Substitutions in a minibinder against a Megasphaera outer membrane protein

The target is an outer membrane protein from Megasphaera.

Target sequence: MKLKKQLASLAVMGMMSLVAASSAFASGVGYVNFDTLVQSHKDFPKVSAQMQAAVKDANEQFAKKAPKMKTDQERQNLGRELAQNLSKLENKLIVPIEKDVVSKVDQVRKDKGLDCIVAQGAIISGNENATDETEAVKALLK

Starting binder: MPGVNDFAELFADYLEEVLETGSPEAEEALQQARVFYRYFGPYLTPDMREELRDLIRRLERRLAQ

Predicted starting complex, target first:
């Protein structure tokens, strides 16, 4: 009696482990709102202010130079150059923040034993089986 | 922000050109578009904002292939 019950119990636990690969049990999947995490980073207010000033300056440069140009191609080239400069500046200023966010997401993943953490919008189906880790990561970005 | 929709219109024309020509710069253009949308988006007309958002989606689909 006891041996048969123990074998049935082990079989049930084994089956639950196998089934858990398709359910919330041992799914090992988390998700985060990455934009929220970036915006929550301690350095983001300074970077945001620097980017907004650069955006204003780019718009002012366009307003000053574009009317003096002779062709639409010259105006398009100016617009492209200004957008490229903004992208380069953002990459320099925001990439360190993004790297820190990714590092902290990975730390939470490891601490909680998750297989992966994905961007919140990436889950087409099964979102209810994944754990929202945004707040756990956010606590590490203060 | 005066003139920002004119700026956005020219940038949208650039993004259309990248999409139409199949430019190897599509990944950089997408990054630029996301930066522009993030920081200029609140100041754009709804029509201009939706146009840029559509261009961003089209670039994302191109690069996901």
């Amino acid at each position: 009696m006891k041996l048969k019950k123990q074998l049935a119990s082990l079989a049930v636990m084994g089956m639950m482990s196998l089934v858990a690969a398709s359910s919330a049990f041992a799914s090992g999947v988390g998700y985060v709102n990455f934009d929220t995490l970036v915006q929550s980073h301690k350095d983001f207010p300074k970077v945001s202010a620097q980017m907004q000033a650069a955006v204003k300056d780019a718009n002012e440069q366009f307003a000053k130079k574009a009317p003096k140009m002779k062709t639409d191609q010259e105006r398009q080239n100016l617009g492209r150059e200004l957008a490229q400069n903004l992208s380069k500046l953002e990459n320099k200023l925001i990439v360190p923040i993004e790297k820190d966010v990714v590092s902290k997401v990975d730390q939470v993943r490891k601490d909680k034993g998750l297989d992966c953490i994905v961007a919140q919008g990436a889950i087409i189906s099964g979102n209810e089986n994944a754990t929202d880790e945004t707040e756990a990561v956010k606590a590490l970005l203060k | 922000m005066p003139g920002v929709n004119d700026f956005a219109e020219l940038f949208a024309d650039y993004l259309e050109e990248v999409l139409e020509t199949g430019s190897p710069e599509a990944e950089e253009a997408l990054q630029q578009a996301r930066v522009f949308y993030r920081y200029f988006g609140p100041y754009l007309t709804p029509d201009m904002r939706e146009e840029l958002r559509d261009l961003i989606r089209r670039l994302e689909r191109r690069l996901a292939q």

Nothing here has been assayed: all structures and all effects on binding are a model's predictions.

Step 1. Binder aspartate 13, in helix 1 and just grazing target Gln76, changes to proline. Per the model, binding moves downward relative to the starting design, which remains the reference, the best design so far. The variant cannot be placed reliably on the target. Proline lacks a backbone amide hydrogen and probably disturbs the helix.

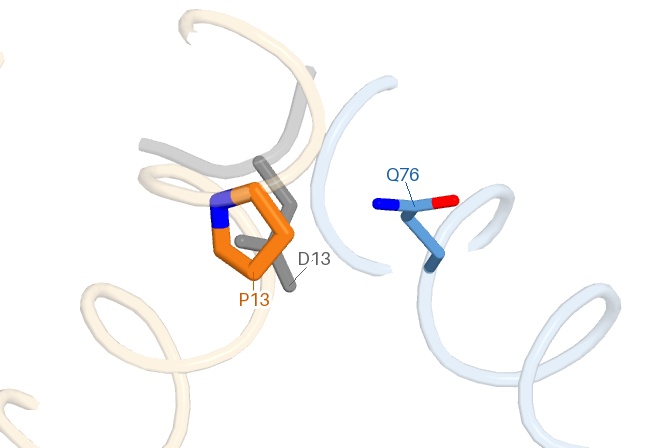
Aspartate 13 to proline beside target Gln76, with the old side chain gray, the new one orange and the target blue. Throughout, dashed lines are the polar contacts of just the one model drawn; the text goes by what most predictions agree on, which may be fewer bonds.

Step 2. Binder phenylalanine 40, in helix 2 against target Val55 and Leu86, changes to tryptophan. For this variant, predicted binding deteriorates. Its contacts are uncertain, but the larger indole ring may not fit this hydrophobic patch.

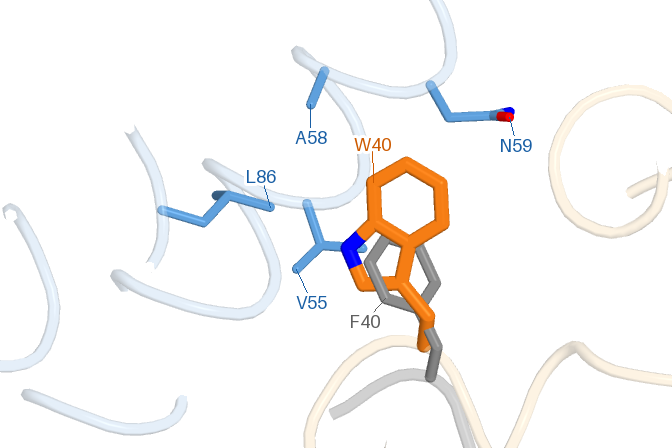
Phenylalanine 40 to tryptophan, with target Val55, Ala58, Asn59 and Leu86.

Step 3. Binder arginine 38, which forms a salt bridge from helix 2 to target Glu90, changes to histidine. When introduced, the substitution is predicted to impair binding. No dependable complex emerges. Histidine is shorter and mostly uncharged, so it probably cannot maintain the ion pair.

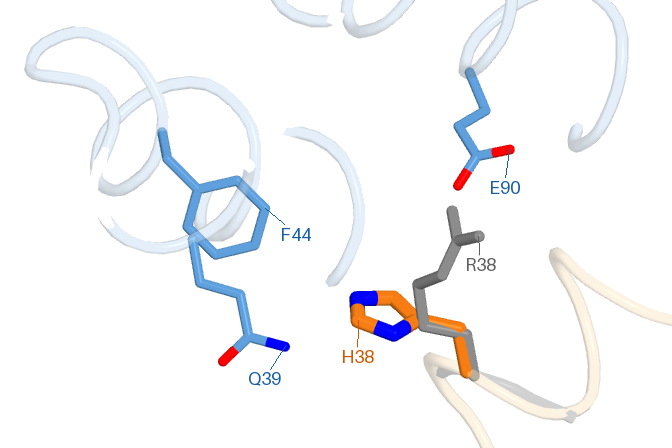
Arginine 38 to histidine, overlaid on the earlier pose, with target Gln39, Phe44 and Glu90.

Step 4. Binder tyrosine 39 changes to phenylalanine. The tyrosine, in helix 2, lies against target Met51, Val55 and Glu90 and hydrogen-bonds to that glutamate. Once changed, the binder is expected to grip more loosely than the reference. Its placement is unresolved, but only the hydroxyl has been removed, which suggests that the hydrogen bond matters.

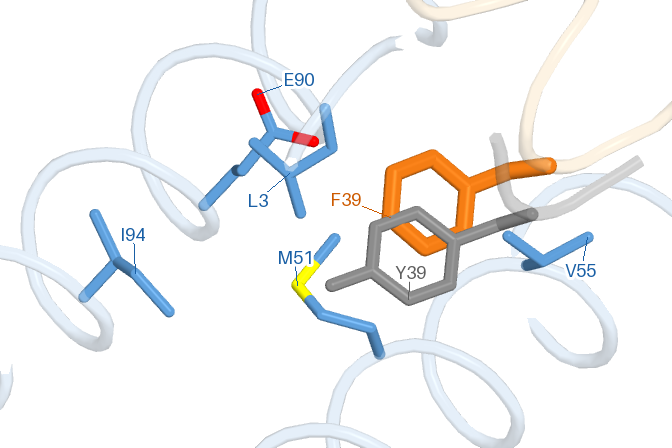
Tyrosine 39 to phenylalanine, with target residues including Met51, Val55 and Glu90.

Step 5. Binder glutamate 17, in helix 1 and hydrogen-bonded to target Gln76, changes to glutamine. In the model, this variant performs far better than the reference and replaces it. Gln17 only brushes target Gln73 and Gln76, so the contacts do not explain the gain. Removing a negative charge while keeping a polar group may suit this edge of the interface.

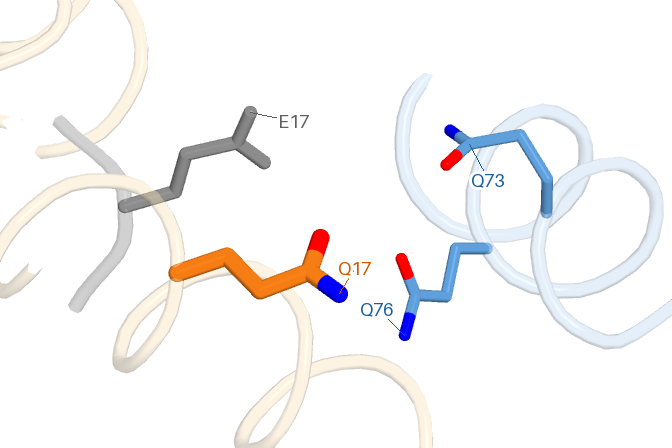
Glutamate 17 to glutamine, with target Gln73 and Gln76.

Step 6. Binder tyrosine 39, still touching target Met51 and Val55 and bonded to Glu90, changes to arginine. If tested, the variant is expected to come out far behind the new reference. The model settles on no clear arrangement. A positive charge near target Glu90 apparently cannot stand in for the ring and its hydroxyl.

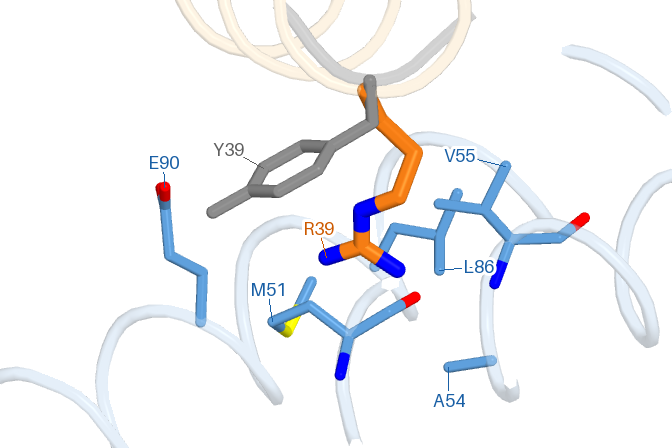
Tyrosine 39 to arginine, overlaid on the earlier pose, with target residues including Met51, Val55 and Glu90.

Step 7. Binder arginine 38, the salt-bridge partner of target Glu90, changes to glutamate. Modelled binding moves sharply downward from the reference. The new contacts are unknown, but the likely cause is repulsion between two carboxylates where opposite charges had attracted.

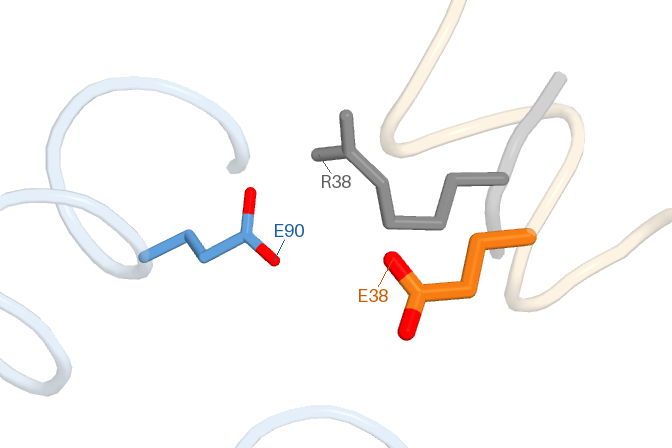
Arginine 38 to glutamate, with target Glu90.

Step 8. Binder tyrosine 39, which spans target Met51, Val55 and Glu90, changes to methionine. Predicted binding deteriorates greatly, with no trustworthy bound structure. Methionine is hydrophobic but has neither ring nor hydroxyl. Together, steps 4, 6 and 8 suggest that the site favors tyrosine's combination of flat packing surface and hydrogen-bond donor.

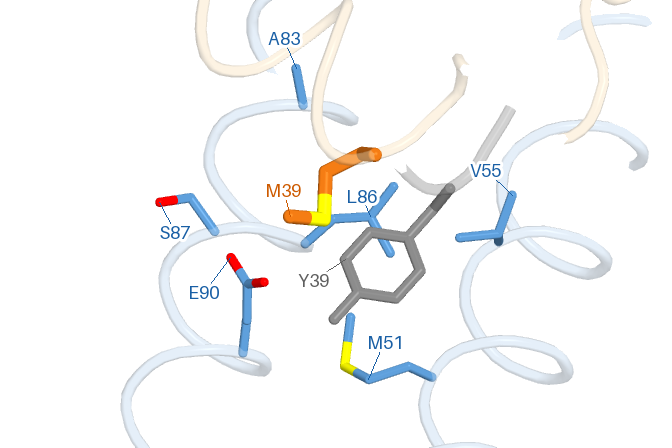
Tyrosine 39 to methionine, with target residues including Met51, Val55, Leu86 and Glu90.

Step 9. Binder phenylalanine 40, resting on target Val55 and Leu86, changes to tryptophan, now with Gln17 present. In this binder, the substitution is predicted to impair binding severely. Placement is uncertain, as in step 2, and excess bulk is a plausible cause in both backgrounds.

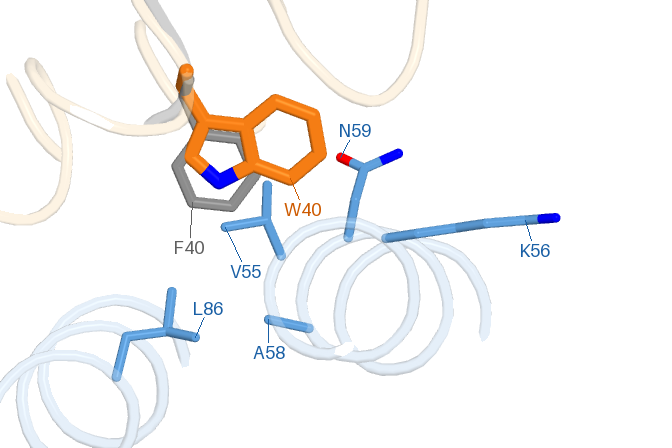
Phenylalanine 40 to tryptophan, overlaid on the earlier pose, with target residues including Val55, Asn59 and Leu86.

Step 10. Binder valine 35, in helix 2 against target Leu86 and Ser87, changes to leucine. The resulting binder is expected to hold the target far more loosely than the reference does. Its contacts cannot be assigned, but leucine's extra reach may keep the facing helices apart.

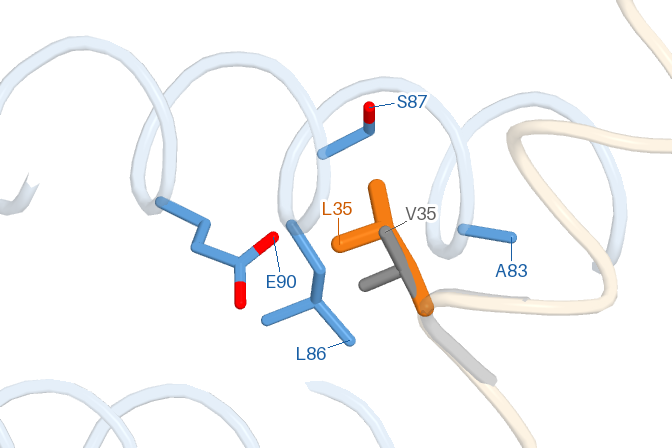
Valine 35 to leucine, overlaid on the earlier pose, with target Ala83, Leu86, Ser87 and Glu90.

Step 11. Binder phenylalanine 7, in helix 1 among target Asn59, Phe62, Gly79 and Leu82, changes to methionine. The variant performs far worse than the reference in the model. Met7 keeps target Phe62 and Gly79 but loses Asn59 and Leu82. A broad ring probably fills the space beside the glycine better than a slender, flexible chain.

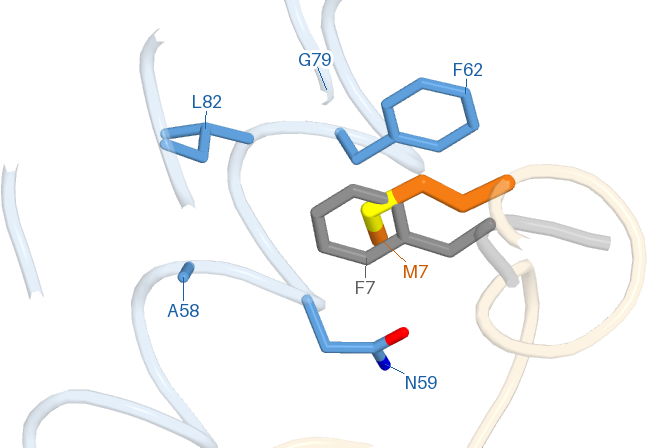
Phenylalanine 7 to methionine, with target Ala58, Asn59, Phe62, Gly79 and Leu82.

Step 12. Binder glutamine 17, in faint contact with target Gln73 and Gln76, changes to methionine. In a test, the model suggests, it should finish far behind the reference. No reliable binding geometry is found. Methionine is also uncharged, so neutrality alone seems insufficient, and the polar amide may matter.

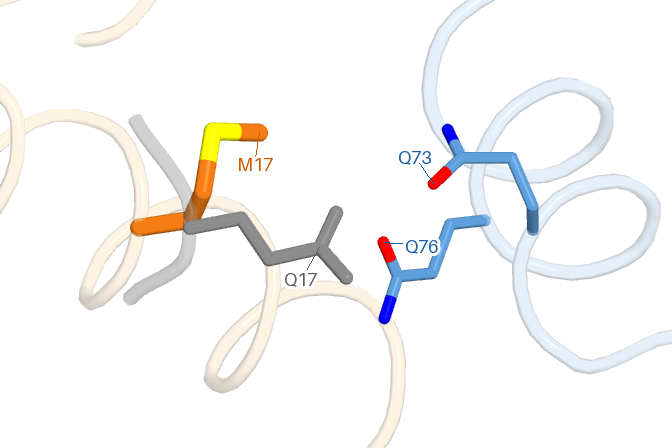
Glutamine 17 to methionine, with target Gln73 and Gln76.

Step 13. Binder valine 35, seated on target Leu86 and Ser87, changes to alanine. Per the model, binding falls steeply relative to the reference. The bound arrangement is unclear, but alanine may leave a gap. With leucine also disfavored, the site appears to accept a narrow range of sizes.

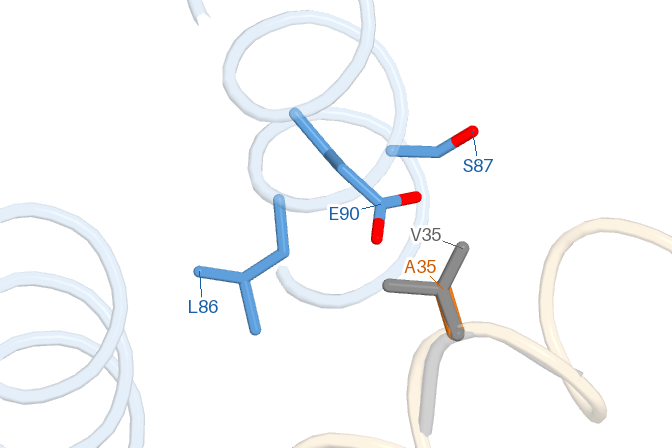
Valine 35 to alanine, overlaid on the earlier pose, with target Leu86, Ser87 and Glu90.

Step 14. Binder glutamate 51, in helix 3 and without lasting contact with the target, changes to arginine. For this variant, predicted binding improves, and it becomes the reference, carrying Gln17 and Arg51. The arginine has no consistent target partner either, so contacts offer no explanation. An effect on overall charge or on the binder's own fold is possible.

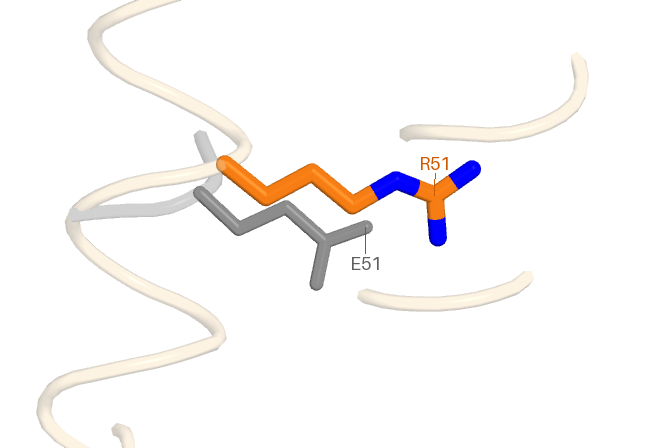
Glutamate 51 to arginine, with no target residue near enough to draw.

Step 15. Binder methionine 1, in the opening loop against target Asn59, changes to glutamine. When introduced, this substitution greatly impairs computed binding. The model cannot position the variant with confidence. Methionine's nonpolar chain may help seat the loop in a way that an amide cannot.

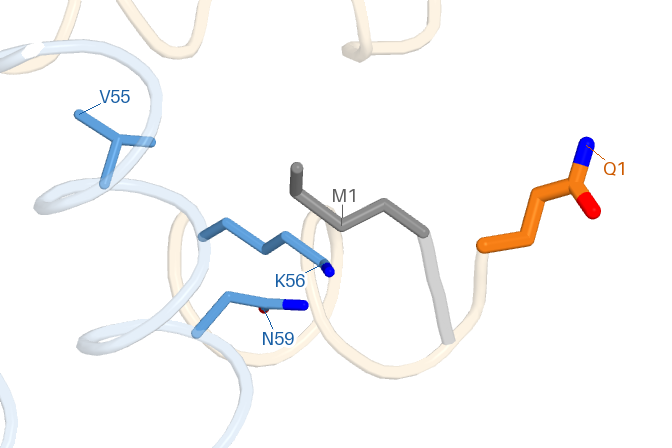
Methionine 1 to glutamine, with target Val55, Lys56 and Asn59.

Step 16. Binder valine 35, still against target Leu86 and Ser87, changes to leucine, this time alongside Arg51. Once the change is made, the predicted grip is far looser than the reference's. The complex is again poorly defined, and the agreement with step 10 is consistent with a local problem of fit.

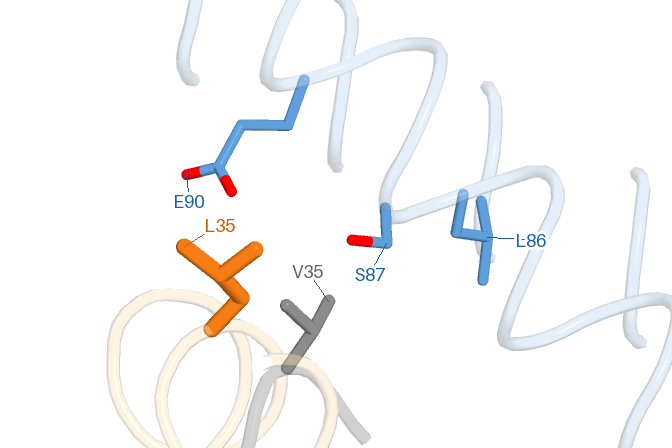
Valine 35 to leucine, with target Leu86, Ser87 and Glu90.

Step 17. Binder leucine 10, in helix 1 against target Phe62 and Arg75, changes to alanine. The modelled variant performs far better than the reference and takes its place, retaining Gln17 and Arg51. Ala10 touches only target Phe62. Binder Phe11 now meets target Arg80 and binder Asp13 settles against target Gln76, while binder Glu28 loses a hydrogen bond to target Gln84. The smaller side chain may let helix 1 sit more snugly, and alanine also favors helical structure.

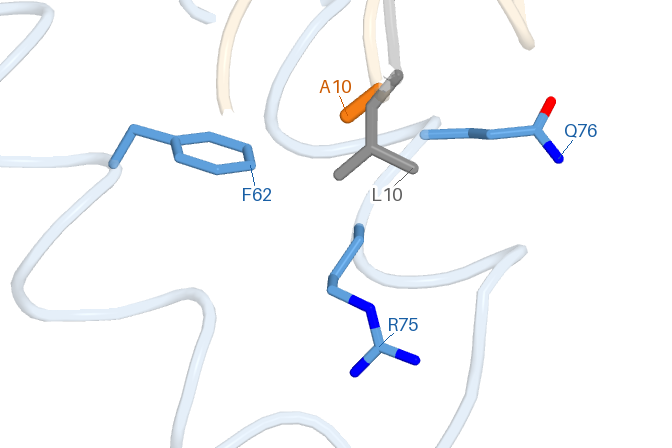
Leucine 10 to alanine, with target Phe62, Arg75 and Gln76.

Step 18. Binder phenylalanine 11, in helix 1 against target Arg80 and Ala83, changes to tryptophan. If tested, it is predicted to trail the reference by a wide margin. Trp11 keeps both partners and adds target Gly79, and binder Phe40 gains target Asn59. However, binder Phe7, Asp13 and Gln32 lose target Ala58, Gln76 and Gln84, respectively. The larger ring seems to gain local contact at the cost of the wider fit.

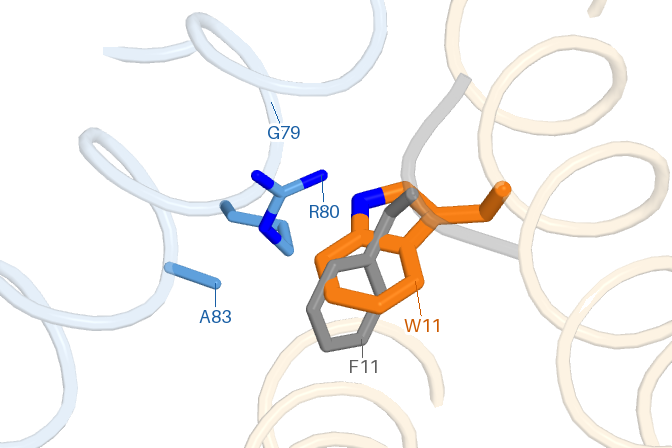
Phenylalanine 11 to tryptophan, with target Gly79, Arg80 and Ala83.

Step 19. Binder phenylalanine 7, now surrounded by target Ala58, Asn59, Phe62, Gly79 and Leu82, changes to alanine. Computed binding drops far below the reference. Ala7 reaches only target Phe62, and binder Val35 loses contact with target Glu90. As in step 11, the likely loss is a ring that bridges two helical stretches of the target.

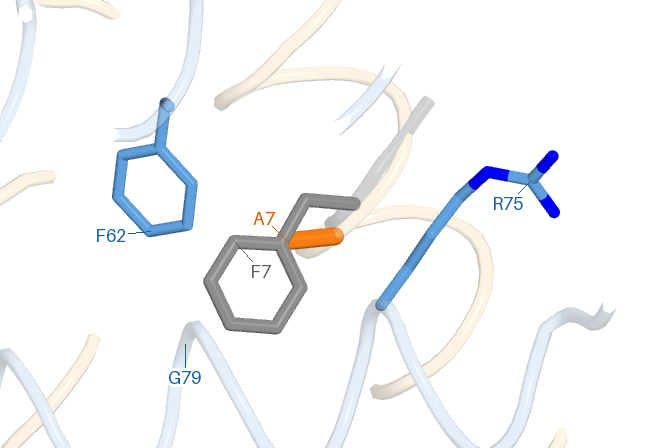
Phenylalanine 7 to alanine, with the old binder overlaid on the new pose beside target Phe62, Arg75 and Gly79.

The best design overall is the reference from step 17, predicted to bind far better than the start. It combines glutamate 17 to glutamine, glutamate 51 to arginine and leucine 10 to alanine.

Final binder: MPGVNDFAEAFADYLEQVLETGSPEAEEALQQARVFYRYFGPYLTPDMRERLRDLIRRLERRLAQ

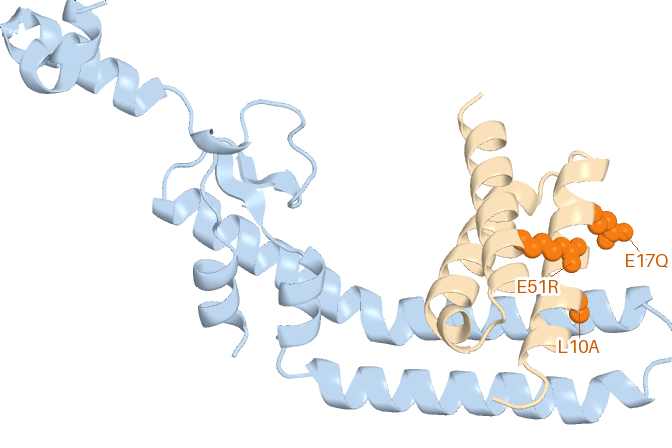
The final complex, with the target pale blue, the binder pale orange and side chains that differ from the start as orange spheres.

The predictions favor a binder that lays two helices closely along the target's helical surface. On binder helix 1, they favor phenylalanine at position 7, reaching from target Ala58 and Phe62 across to Gly79 and Leu82, and phenylalanine at 11 against target Arg80 and Ala83. Between those rings, position 10 does better with a small alanine than with leucine. Outside the central patch, the model prefers methionine at binder position 1, a neutral polar amide at 17 and arginine at 51, though contacts do not account for the last two.

On binder helix 2, the predictions favor a compact valine at 35 against target Leu86 and Ser87, and phenylalanine at 40 on target Val55 and Leu86. Target Glu90 is best served by both a salt bridge from binder Arg38 and a hydrogen bond from binder Tyr39. The model argues against giving up either interaction, putting proline in the middle of helix 1, removing the ring at 7, resizing position 35, or enlarging the rings at 11 and 40 to tryptophan.